# Mutating a minibinder against a PIN family toxin

The target was the PIN family toxin component of a bacterial toxin-antitoxin system.

Target sequence: MRVVLDTNILISALIGRATPPRQIYEAWRRGRVELLCCEAQLDEVREVTRRVAVRLRIRPAEAGRMVNDLRALTRWMHTLPAVQRSPDPKDDYLLALAEAGAAQAIVTGDKSGLLDLRQHAGAAILTARAFVVRHLA

Starting binder sequence: SIPEDLEEAYRRVAEFLTPEGQRKLRRVFDRFYVEFLEEARRLGRPPTEEDVGDLTQRLLKSIYLALPDAFTEDEFEEVKRILLRAVRRMARRA

Modelled complex:
């Protein structure tokens, strides 16, 4: 199963221990799901993990390990289609990534922007809890 | 033996590694060259930029699995750039 995770889901997976984001991250590490990734997503992950509020929760070594894991172990999409559909244009790359990789799901936080789209190019747009209940339970 | 573009990449990546790490890296590079030649023959056409990216990603993954703790975040980012350049050059000559 091919999945796109937004950046806040990835960060939440490192912070929490028994949370839906963590369960999805561990399912990926065990080979139960396939994560799609691209350079734009790594750029956002690197930027977010350098913020003071995030560094108080995630040590630089842990963030660097995650970046290396994502860079080496995901299904890497080298070219993305043009997509302009998200209320926040900074999130358009998530839709493009899902489209390029034929994802079955996009997992995002509780923000209504992406969730209100419900789906894109056959990918369901879900909260982490909904994804876990539907696909990992 | 591997071609000069790939050998140059080996030398640059090896600079981050211990002698034991370098021996593992050599085996990964030797195996990759065989896989590159097989993929180029299977394609039956010149490799595209997407093919270059995919081959680079295979090599990057093989290095990471063999040497998972060898690189800092910044070093591993540089490793990907080094590999991409080498694979692209090899593909242009194929």
């Amino acid at each position: 199963m091919r999945v796109v995770l937004d950046t806040n889901i990835l960060i939440s997976a490192l912070i929490g221990r028994a949370t839906p984001p963590r369960q999805i991250y561990e399912a990926w590490r065990r080979g139960r799901v396939e994560l799609l990734c691209c350079e734009a997503q790594l750029d956002e992950v690197r930027e977010v993990t350098r913020r003071v509020a995030v560094r108080l929760r995630i040590r630089p070594a842990e963030a660097g390990r995650m970046v290396n894991d994502l860079r080496a172990l995901t299904r890497w999409m080298h070219t993305l289609p043009a997509v302009q559909r998200s209320p926040d244009p900074k999130d358009d790359y998530l839709l493009a990534l899902a489209e390029a990789g034929a994802a079955q799901a996009i997992v995002t936080g509780d923000k209504s922007g992406l969730l209100d789209l419900r789906q894109h190019a056959g990918a369901a747009i879900l909260t982490a809890r909904a994804f876990v209940v539907r696909h990992l339970a | 033996s591997i071609p000069e573009d790939l050998e140059e990449a080996y030398r640059r990546v090896a600079e981050f590694l211990t002698p034991e790490g370098q021996r593992k890296l050599r085996r990964v590079f030797d195996r990759f060259y065989v896989e590159f030649l097989e993929e180029a023959r299977r394609l039956g056409r010149p490799p595209t930029e997407e093919d270059v990216g995919d081959l680079t990603q295979r090599l990057l993954k093989s290095i990471y699995l063999a040497l998972p703790d060898a690189f800092t975040e910044d070093e591993f980012e540089e490793v990907k750039r080094i590999l991409l350049r080498a694979v692209r050059r090899m593909a242009r000559r194929a």

All structures and binding effects described here were computed rather than measured.

## Round 1: leucine 60 to valine, leucine 65 to isoleucine, glutamate 73 to glutamine

These mutations were predicted to hurt binding severely relative to the starting binder, the first incumbent. Binder Leu60 and Leu65 had rested against target Arg71 and Leu73, respectively, while Glu73 formed a salt bridge with target Arg46. The variant could not be placed reliably, perhaps because it lost that charge pair and gained beta-branched residues, which suit helices less well.

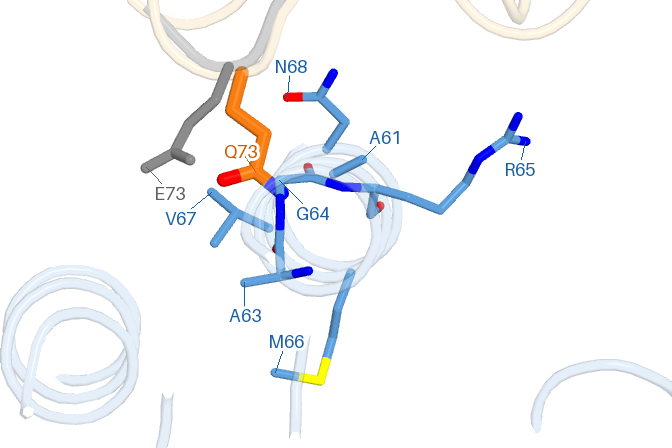
Glutamate 73 to glutamine, overlaid on the earlier pose near target Gly64 and Val67, with the old side chain gray, the new one orange and target residues blue. Throughout, dashed lines are the polar contacts of just the one model drawn; the description keeps to bonds found in a majority of the models.

## Round 2: aspartate 54 to leucine, aspartate 69 to glutamate, glutamate 77 to tyrosine

With these mutations in place, predicted binding was far weaker than the incumbent's. Binder Asp54 had made a backbone hydrogen bond with target His78, and the binder's Asp69 had no consistent partner. The new contacts were uncertain, but tyrosine could not reproduce the salt bridge from Glu77 to target Arg46.

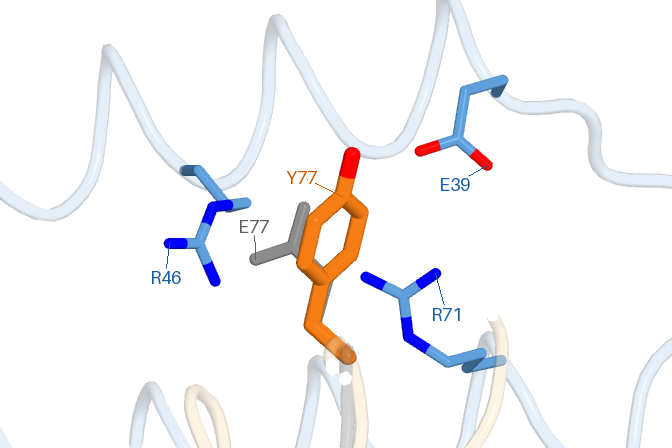
Glutamate 77 to tyrosine, overlaid near target Glu39, Arg46 and Arg71.

## Round 3: tyrosine 64 to arginine, phenylalanine 71 to tyrosine, lysine 80 to methionine

Following these mutations, the modelled complex was much less stable, with no dependable geometry. Binder Tyr64 had covered target Asn68, Asp69, Ala72 and Leu73, a patch that flexible arginine may fit poorly. Binder Phe71 had made a backbone hydrogen bond with target Asn68, and Lys80 had lain against target Arg71.

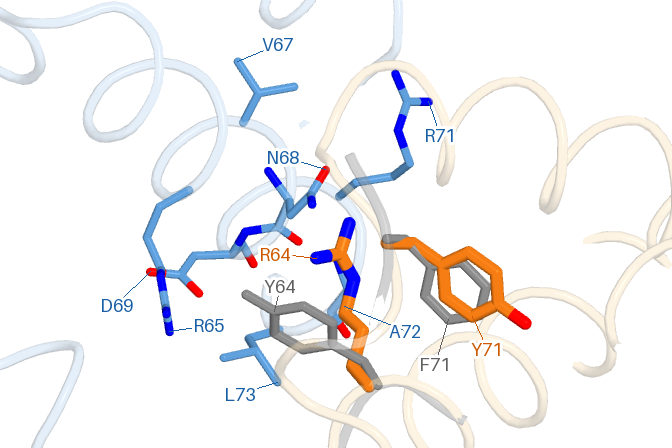
Tyrosine 64 to arginine and phenylalanine 71 to tyrosine, overlaid near target Asn68 and Asp69.

## Round 4: aspartate 54 to asparagine, glutamine 57 to isoleucine, phenylalanine 76 to lysine

The predicted consequence was greatly weakened binding. Binder Gln57 had hydrogen-bonded to the backbone of target Arg71, which isoleucine's side chain cannot do. Binder Phe76 had nestled against target Asn68, Arg71 and Ala72, where lysine might be repelled, although the variant's position was unresolved.

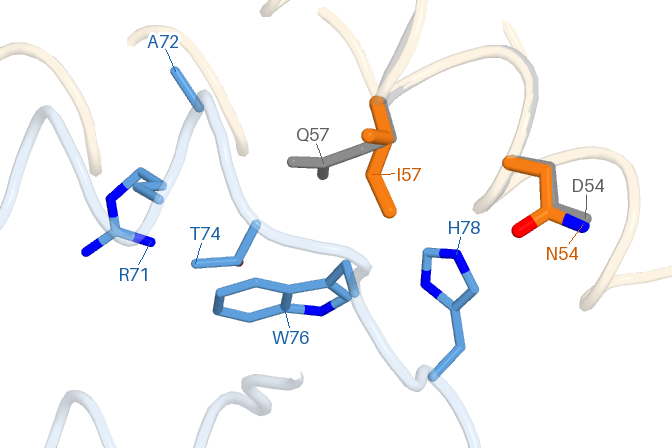
Glutamine 57 to isoleucine and aspartate 54 to asparagine, overlaid near target Trp76 and His78.

## Round 5: glutamine 57 to glycine, threonine 72 to alanine, lysine 80 to glutamate

If these mutations were made, binding would be expected to suffer badly. No trustworthy arrangement emerged. Glycine removed the side chain that had reached target Arg71 and Trp76, possibly outweighing any attraction between binder Glu80 and that arginine. Binder Thr72 had only grazed target Asn68.

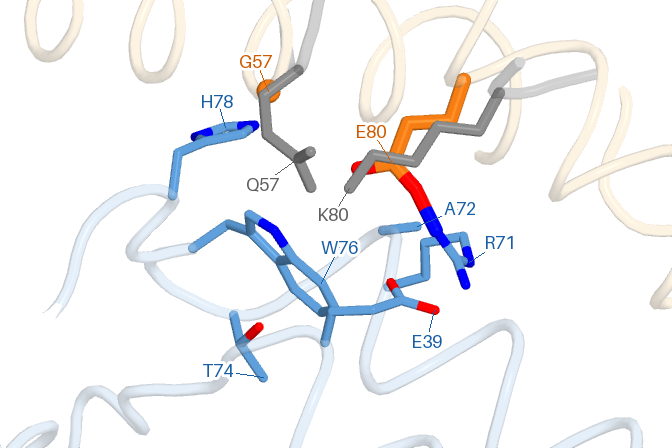
Lysine 80 to glutamate and glutamine 57 to glycine, near target Arg71 and Trp76.

## Round 6: glutamate 50 to leucine, leucine 60 to alanine, phenylalanine 76 to arginine

This combination sharply reduced predicted binding and left the binder's placement unclear. Binder Glu50 had scarcely met target His78, but Leu60 and Phe76 had both pressed against target Arg71. Shrinking one and making the other positive plausibly spoiled that packing.

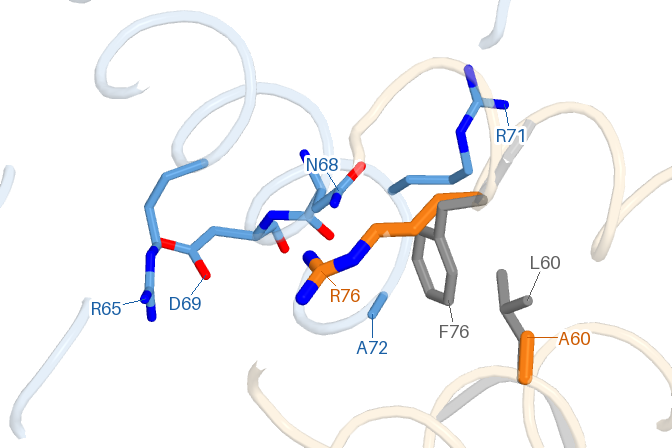
Phenylalanine 76 to arginine and leucine 60 to alanine, overlaid near target Arg71 and Ala72.

## Round 7: leucine 60 to phenylalanine, leucine 65 to lysine, phenylalanine 76 to leucine

With this set in place, computed binding fell far below the incumbent's. New contacts could not be assigned, but swapping the binder's leucine and phenylalanine around target Arg71 may have preserved hydrophobicity at the expense of shape. Lysine also replaced a nonpolar neighbor of target Leu73.

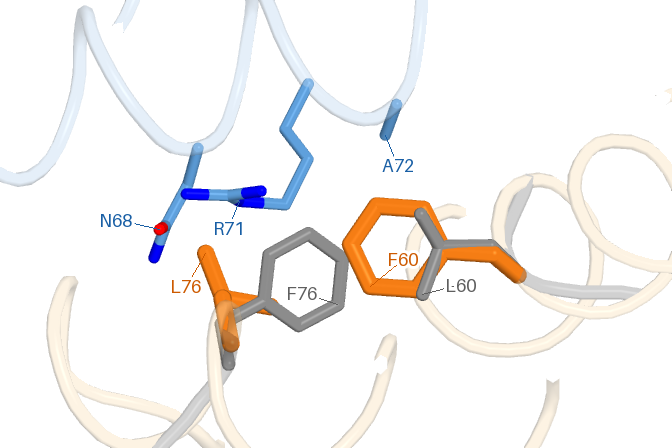
Phenylalanine 76 to leucine and leucine 60 to phenylalanine, overlaid near target Asn68, Arg71 and Ala72.

## Round 8: glutamate 50 to histidine, glutamate 73 to leucine, phenylalanine 76 to tyrosine

After these mutations, the predicted complex was far less stable and poorly defined. Binder Glu73 had lain against target Gly64 and Val67 while pairing with Arg46. Leucine offered no such charge, and tyrosine's hydroxyl may have crowded the site of binder Phe76.

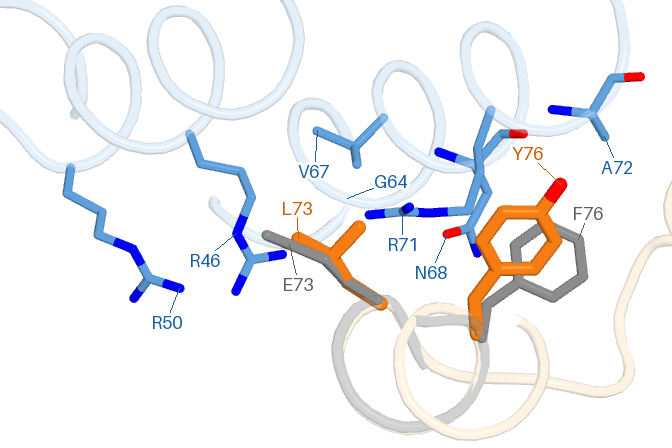
Glutamate 73 to leucine and phenylalanine 76 to tyrosine, overlaid near target Arg46, Val67 and Arg71.

## Round 9: leucine 60 to glutamine, aspartate 74 to tyrosine, lysine 80 to tryptophan

The computed result was weakened binding, though less drastically than before. Binder Asp74 had lacked a regular partner, so a polar residue at 60 or a bulky one at 80 may have disturbed packing around target Arg71. The model was too uncertain to tell.

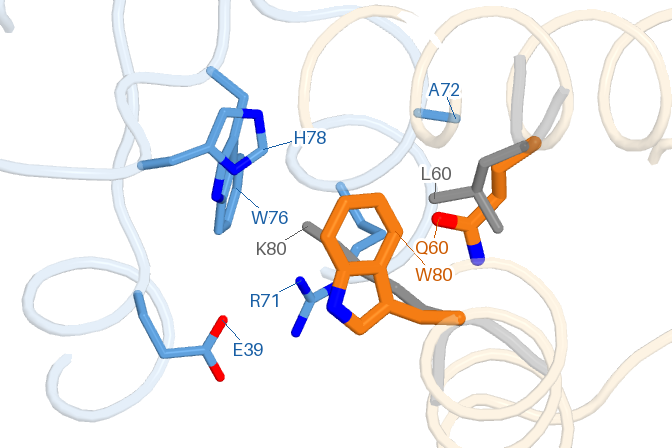
Lysine 80 to tryptophan and leucine 60 to glutamine, near target Arg71 and Trp76.

## Round 10: lysine 61 to glutamate, phenylalanine 76 to lysine, lysine 80 to asparagine

Making these mutations would, by prediction, severely compromise binding. Binder Lys61 had leaned on target Leu73, and the other two residues on target Arg71. No clear binding mode remained, and losing the ring of binder Phe76 was again a possible cause.

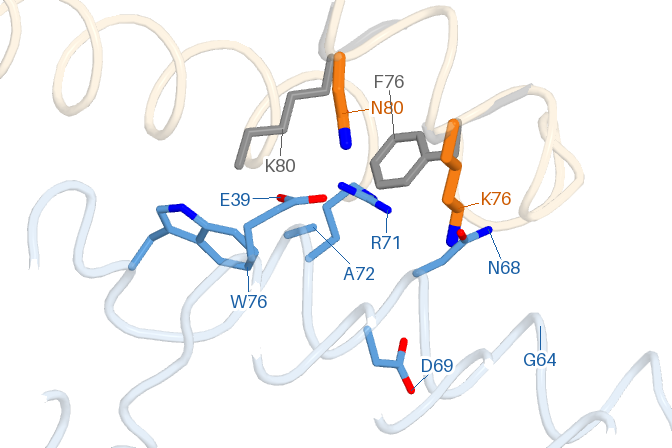
Lysine 80 to asparagine and phenylalanine 76 to lysine, overlaid near target Asn68 and Arg71.

## Round 11: glycine 53 to threonine, lysine 61 to valine, tyrosine 64 to methionine

These changes hurt modelled binding greatly, leaving the new contacts unknown. Binder Gly53 had made a backbone hydrogen bond with target His78. Two beta-branched residues may have strained the binder's third helix, and methionine lacked the hydroxyl with which Tyr64 had bonded to target Asp69.

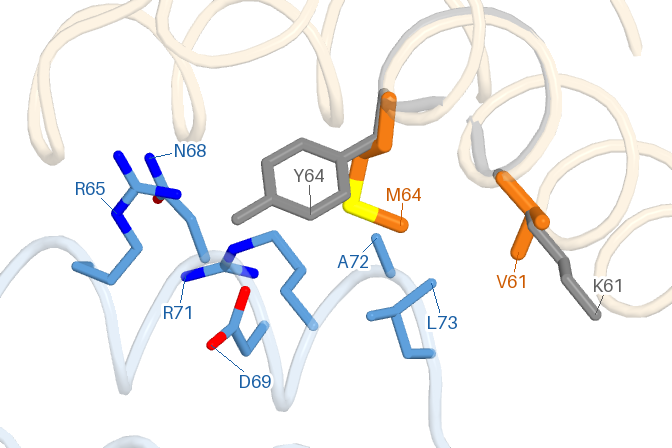
Tyrosine 64 to methionine and lysine 61 to valine, overlaid near target Asp69 and Leu73.

## Round 12: glutamate 50 to valine, threonine 72 to aspartate, lysine 80 to tyrosine

With these mutations in place, predicted binding was stronger, and the variant became the incumbent. Binder Tyr80 kept lysine's contact with target Arg71 without the like charge, while positions 50 and 72 stayed peripheral. Binder Glu77 exchanged packing against that arginine for a salt bridge, and Gln57 gained a hydrogen bond to the backbone of target Ala72. Relief of repulsion may have helped, although removing Lys80 had not rescued earlier combinations.

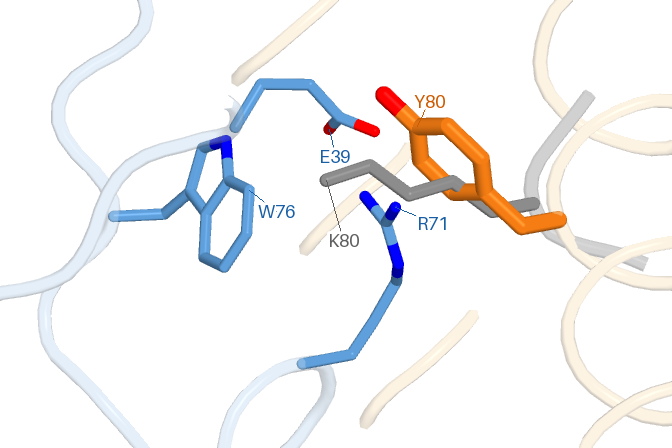
Lysine 80 to tyrosine, near target Glu39, Arg71 and Trp76.

## Round 13: aspartate 69 to serine, phenylalanine 71 to leucine, glutamate 77 to serine

Following these mutations, the computed complex was much less stable than the new incumbent's. There, binder Asp69 had paired with target Arg65, and binder Glu77 with target Arg46 and Arg71. The variant's placement was doubtful, but serines could sustain none of those salt bridges.

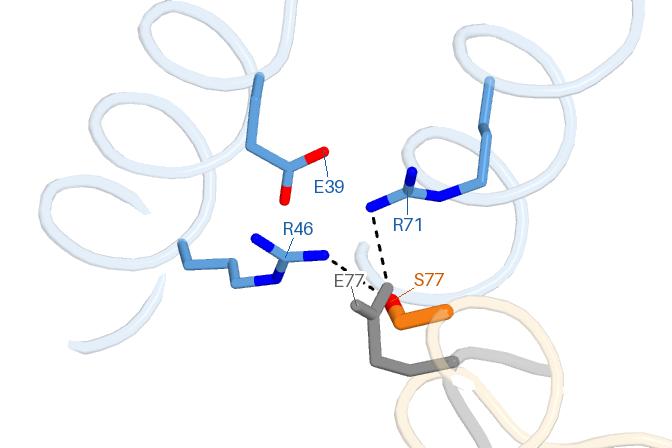
Glutamate 77 to serine, near target Glu39, Arg46 and Arg71.

## Round 14: glutamate 15 to arginine, threonine 18 to aspartate, lysine 61 to arginine

The predicted consequence was strengthened binding, and all three mutations were carried forward. Binder Arg61 retained lysine's packing against target Leu73 and added a hydrogen bond to its backbone, a natural role for the guanidinium group. Binder positions 15 and 18 made no lasting target contact before or after, but indirect contributions could not be excluded.

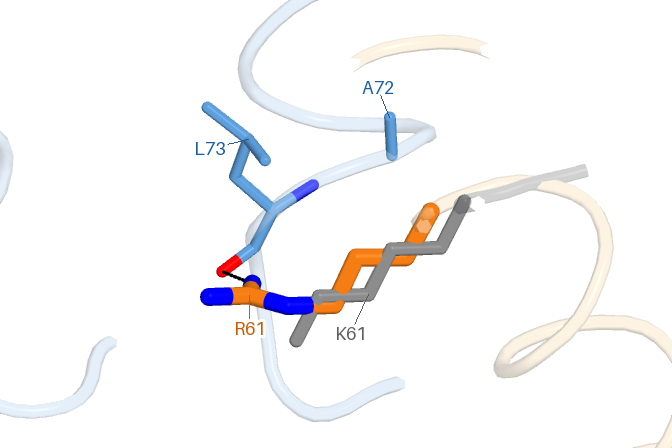
Lysine 61 to arginine, near target Ala72 and Leu73.

## Round 15: glycine 53 to tyrosine, leucine 60 to methionine, leucine 65 to tryptophan

If these mutations were made, binding would be expected to deteriorate greatly. The new side chains still met target His78, Arg71 and Leu73, respectively. However, binder Arg61 traded packing against target Leu73 for a hydrogen bond to the neighboring Ala72 backbone, and binder Glu73 lost its salt bridge with target Arg46. The added bulk may have shifted the interface.

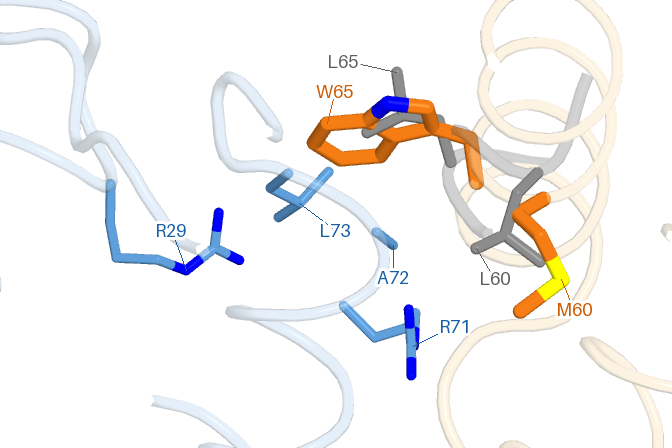
Leucine 60 to methionine and leucine 65 to tryptophan, near target Arg71 and Leu73.

## Round 16: aspartate 54 to leucine, glutamine 57 to glutamate, glutamate 73 to aspartate

This set was predicted to damage binding heavily and gave no credible arrangement. Binder Gln57 had donated hydrogen bonds to the backbone of target Arg71 and Ala72, which charged glutamate cannot do. The shorter Asp73 may have struggled to reach target Arg46, whereas binder Asp54 had only brushed target His78.

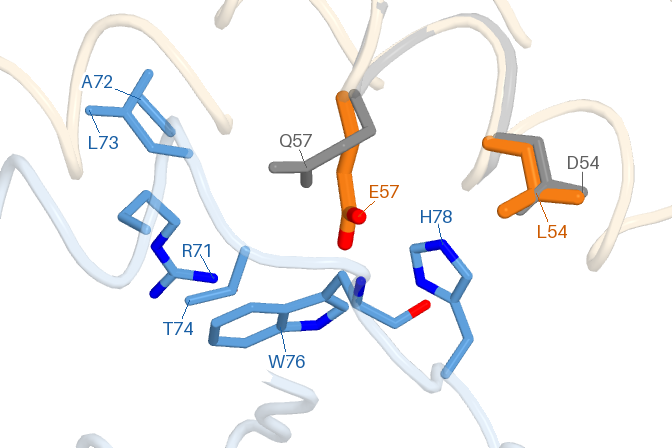
Glutamine 57 to glutamate and aspartate 54 to leucine, overlaid near target Arg71, Ala72 and His78.

## Round 17: glutamate 77 to aspartate, tyrosine 80 to phenylalanine, arginine 81 to serine

With these mutations in place, modelled binding was far weaker than the incumbent's. Binder Asp77 kept the salt bridges, Phe80 touched target His78 as well as Arg71, and position 81 remained uninvolved. Binder Leu65 lost contact with target Leu73, but the contacts did not explain so large a decline.

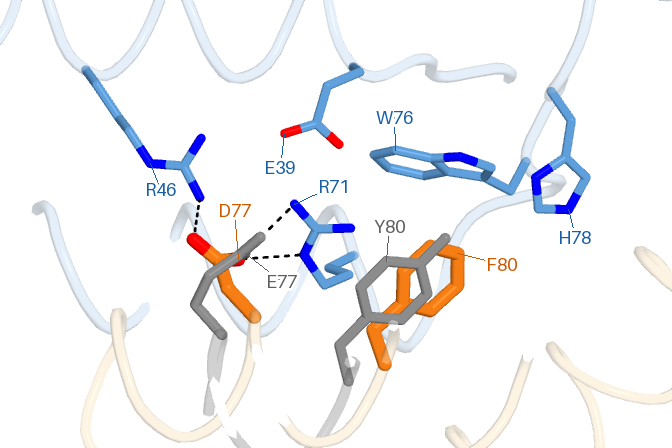
Glutamate 77 to aspartate and tyrosine 80 to phenylalanine, near target Arg46, Arg71 and His78.

## Round 18: valine 50 to tyrosine, glycine 53 to glutamate, tyrosine 80 to glutamine

Following these mutations, the predicted complex was more stable, and the variant became the incumbent. Where valine had skimmed target His78, binder Tyr50 hydrogen-bonded to target Arg75. Binder Glu53 lay against target His78 in place of glycine's backbone bond. Gln80 kept contact with target Arg71, added a hydrogen bond to it and reached target Trp76.

Elsewhere, binder Asp74 paired with target Arg46, and Leu60 met target Ala72. Together these gains apparently outweighed losing the salt bridge from binder Glu77 to target Arg71, which reverted to packing, and the contact of binder Leu65 with target Leu73.

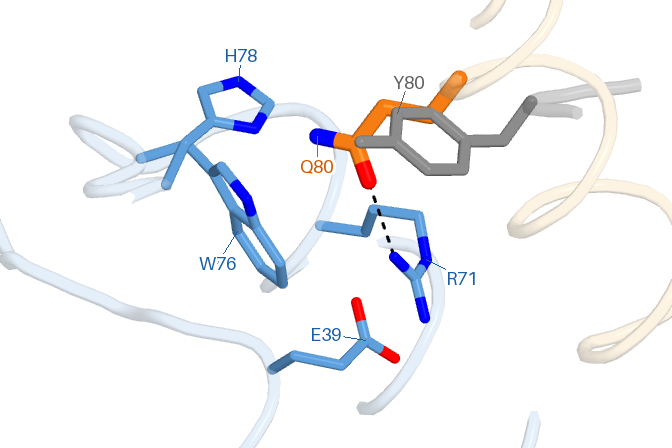
Tyrosine 80 to glutamine, near target Arg71, Trp76 and His78.

## Round 19: tyrosine 64 to glutamine, phenylalanine 71 to tyrosine, glutamine 80 to valine

The computed consequence was greatly weakened binding, with no settled orientation. Glutamine probably could not cover the surface beneath binder Tyr64, which had hydrogen-bonded to both the side chain and backbone of target Asp69. Nor could valine reproduce the hydrogen bond from binder Gln80 to target Arg71.

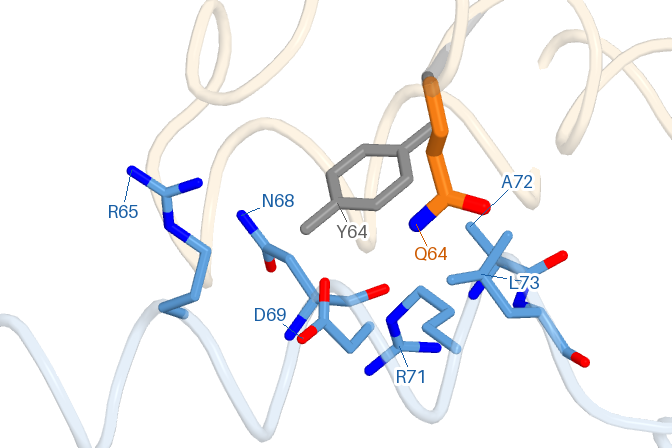
Tyrosine 64 to glutamine, overlaid near target Asn68, Asp69, Ala72 and Leu73.

## The final design and what the predictions favored

The round 18 variant was the best overall, with far stronger predicted binding than the starting binder.

Final binder sequence: SIPEDLEEAYRRVARFLDPEGQRKLRRVFDRFYVEFLEEARRLGRPPTEYDVEDLTQRLLRSIYLALPDAFDEDEFEEVQRILLRAVRRMARRA

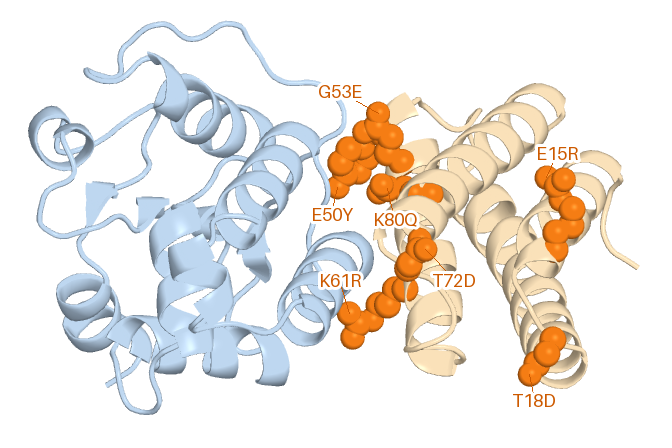
The final complex, with the target pale blue, the binder pale orange and side chains differing from the start as orange spheres.

Because mutations always came in groups, individual preferences remained inferences. The predictions favored a binder whose third and fourth helices fitted closely around target residues 68 to 73, using a hydrogen bond donor at Gln57, an aliphatic side chain at Leu60, a hydroxyl-bearing ring at Tyr64 and a nonpolar ring at Phe76.

Around this core, they favored acidic binder residues at 73, 74 and 77 facing target Arg46, and at 69 facing target Arg65. The preferred combination also placed binder Arg61 against target Leu73, Tyr50 beside target Arg75, Glu53 against target His78, and neutral, polar Gln80 beside target Arg71. They disfavored combinations that replaced the core residues, neutralized or shortened binder Glu73 or Glu77, or added several bulky side chains to the third helix.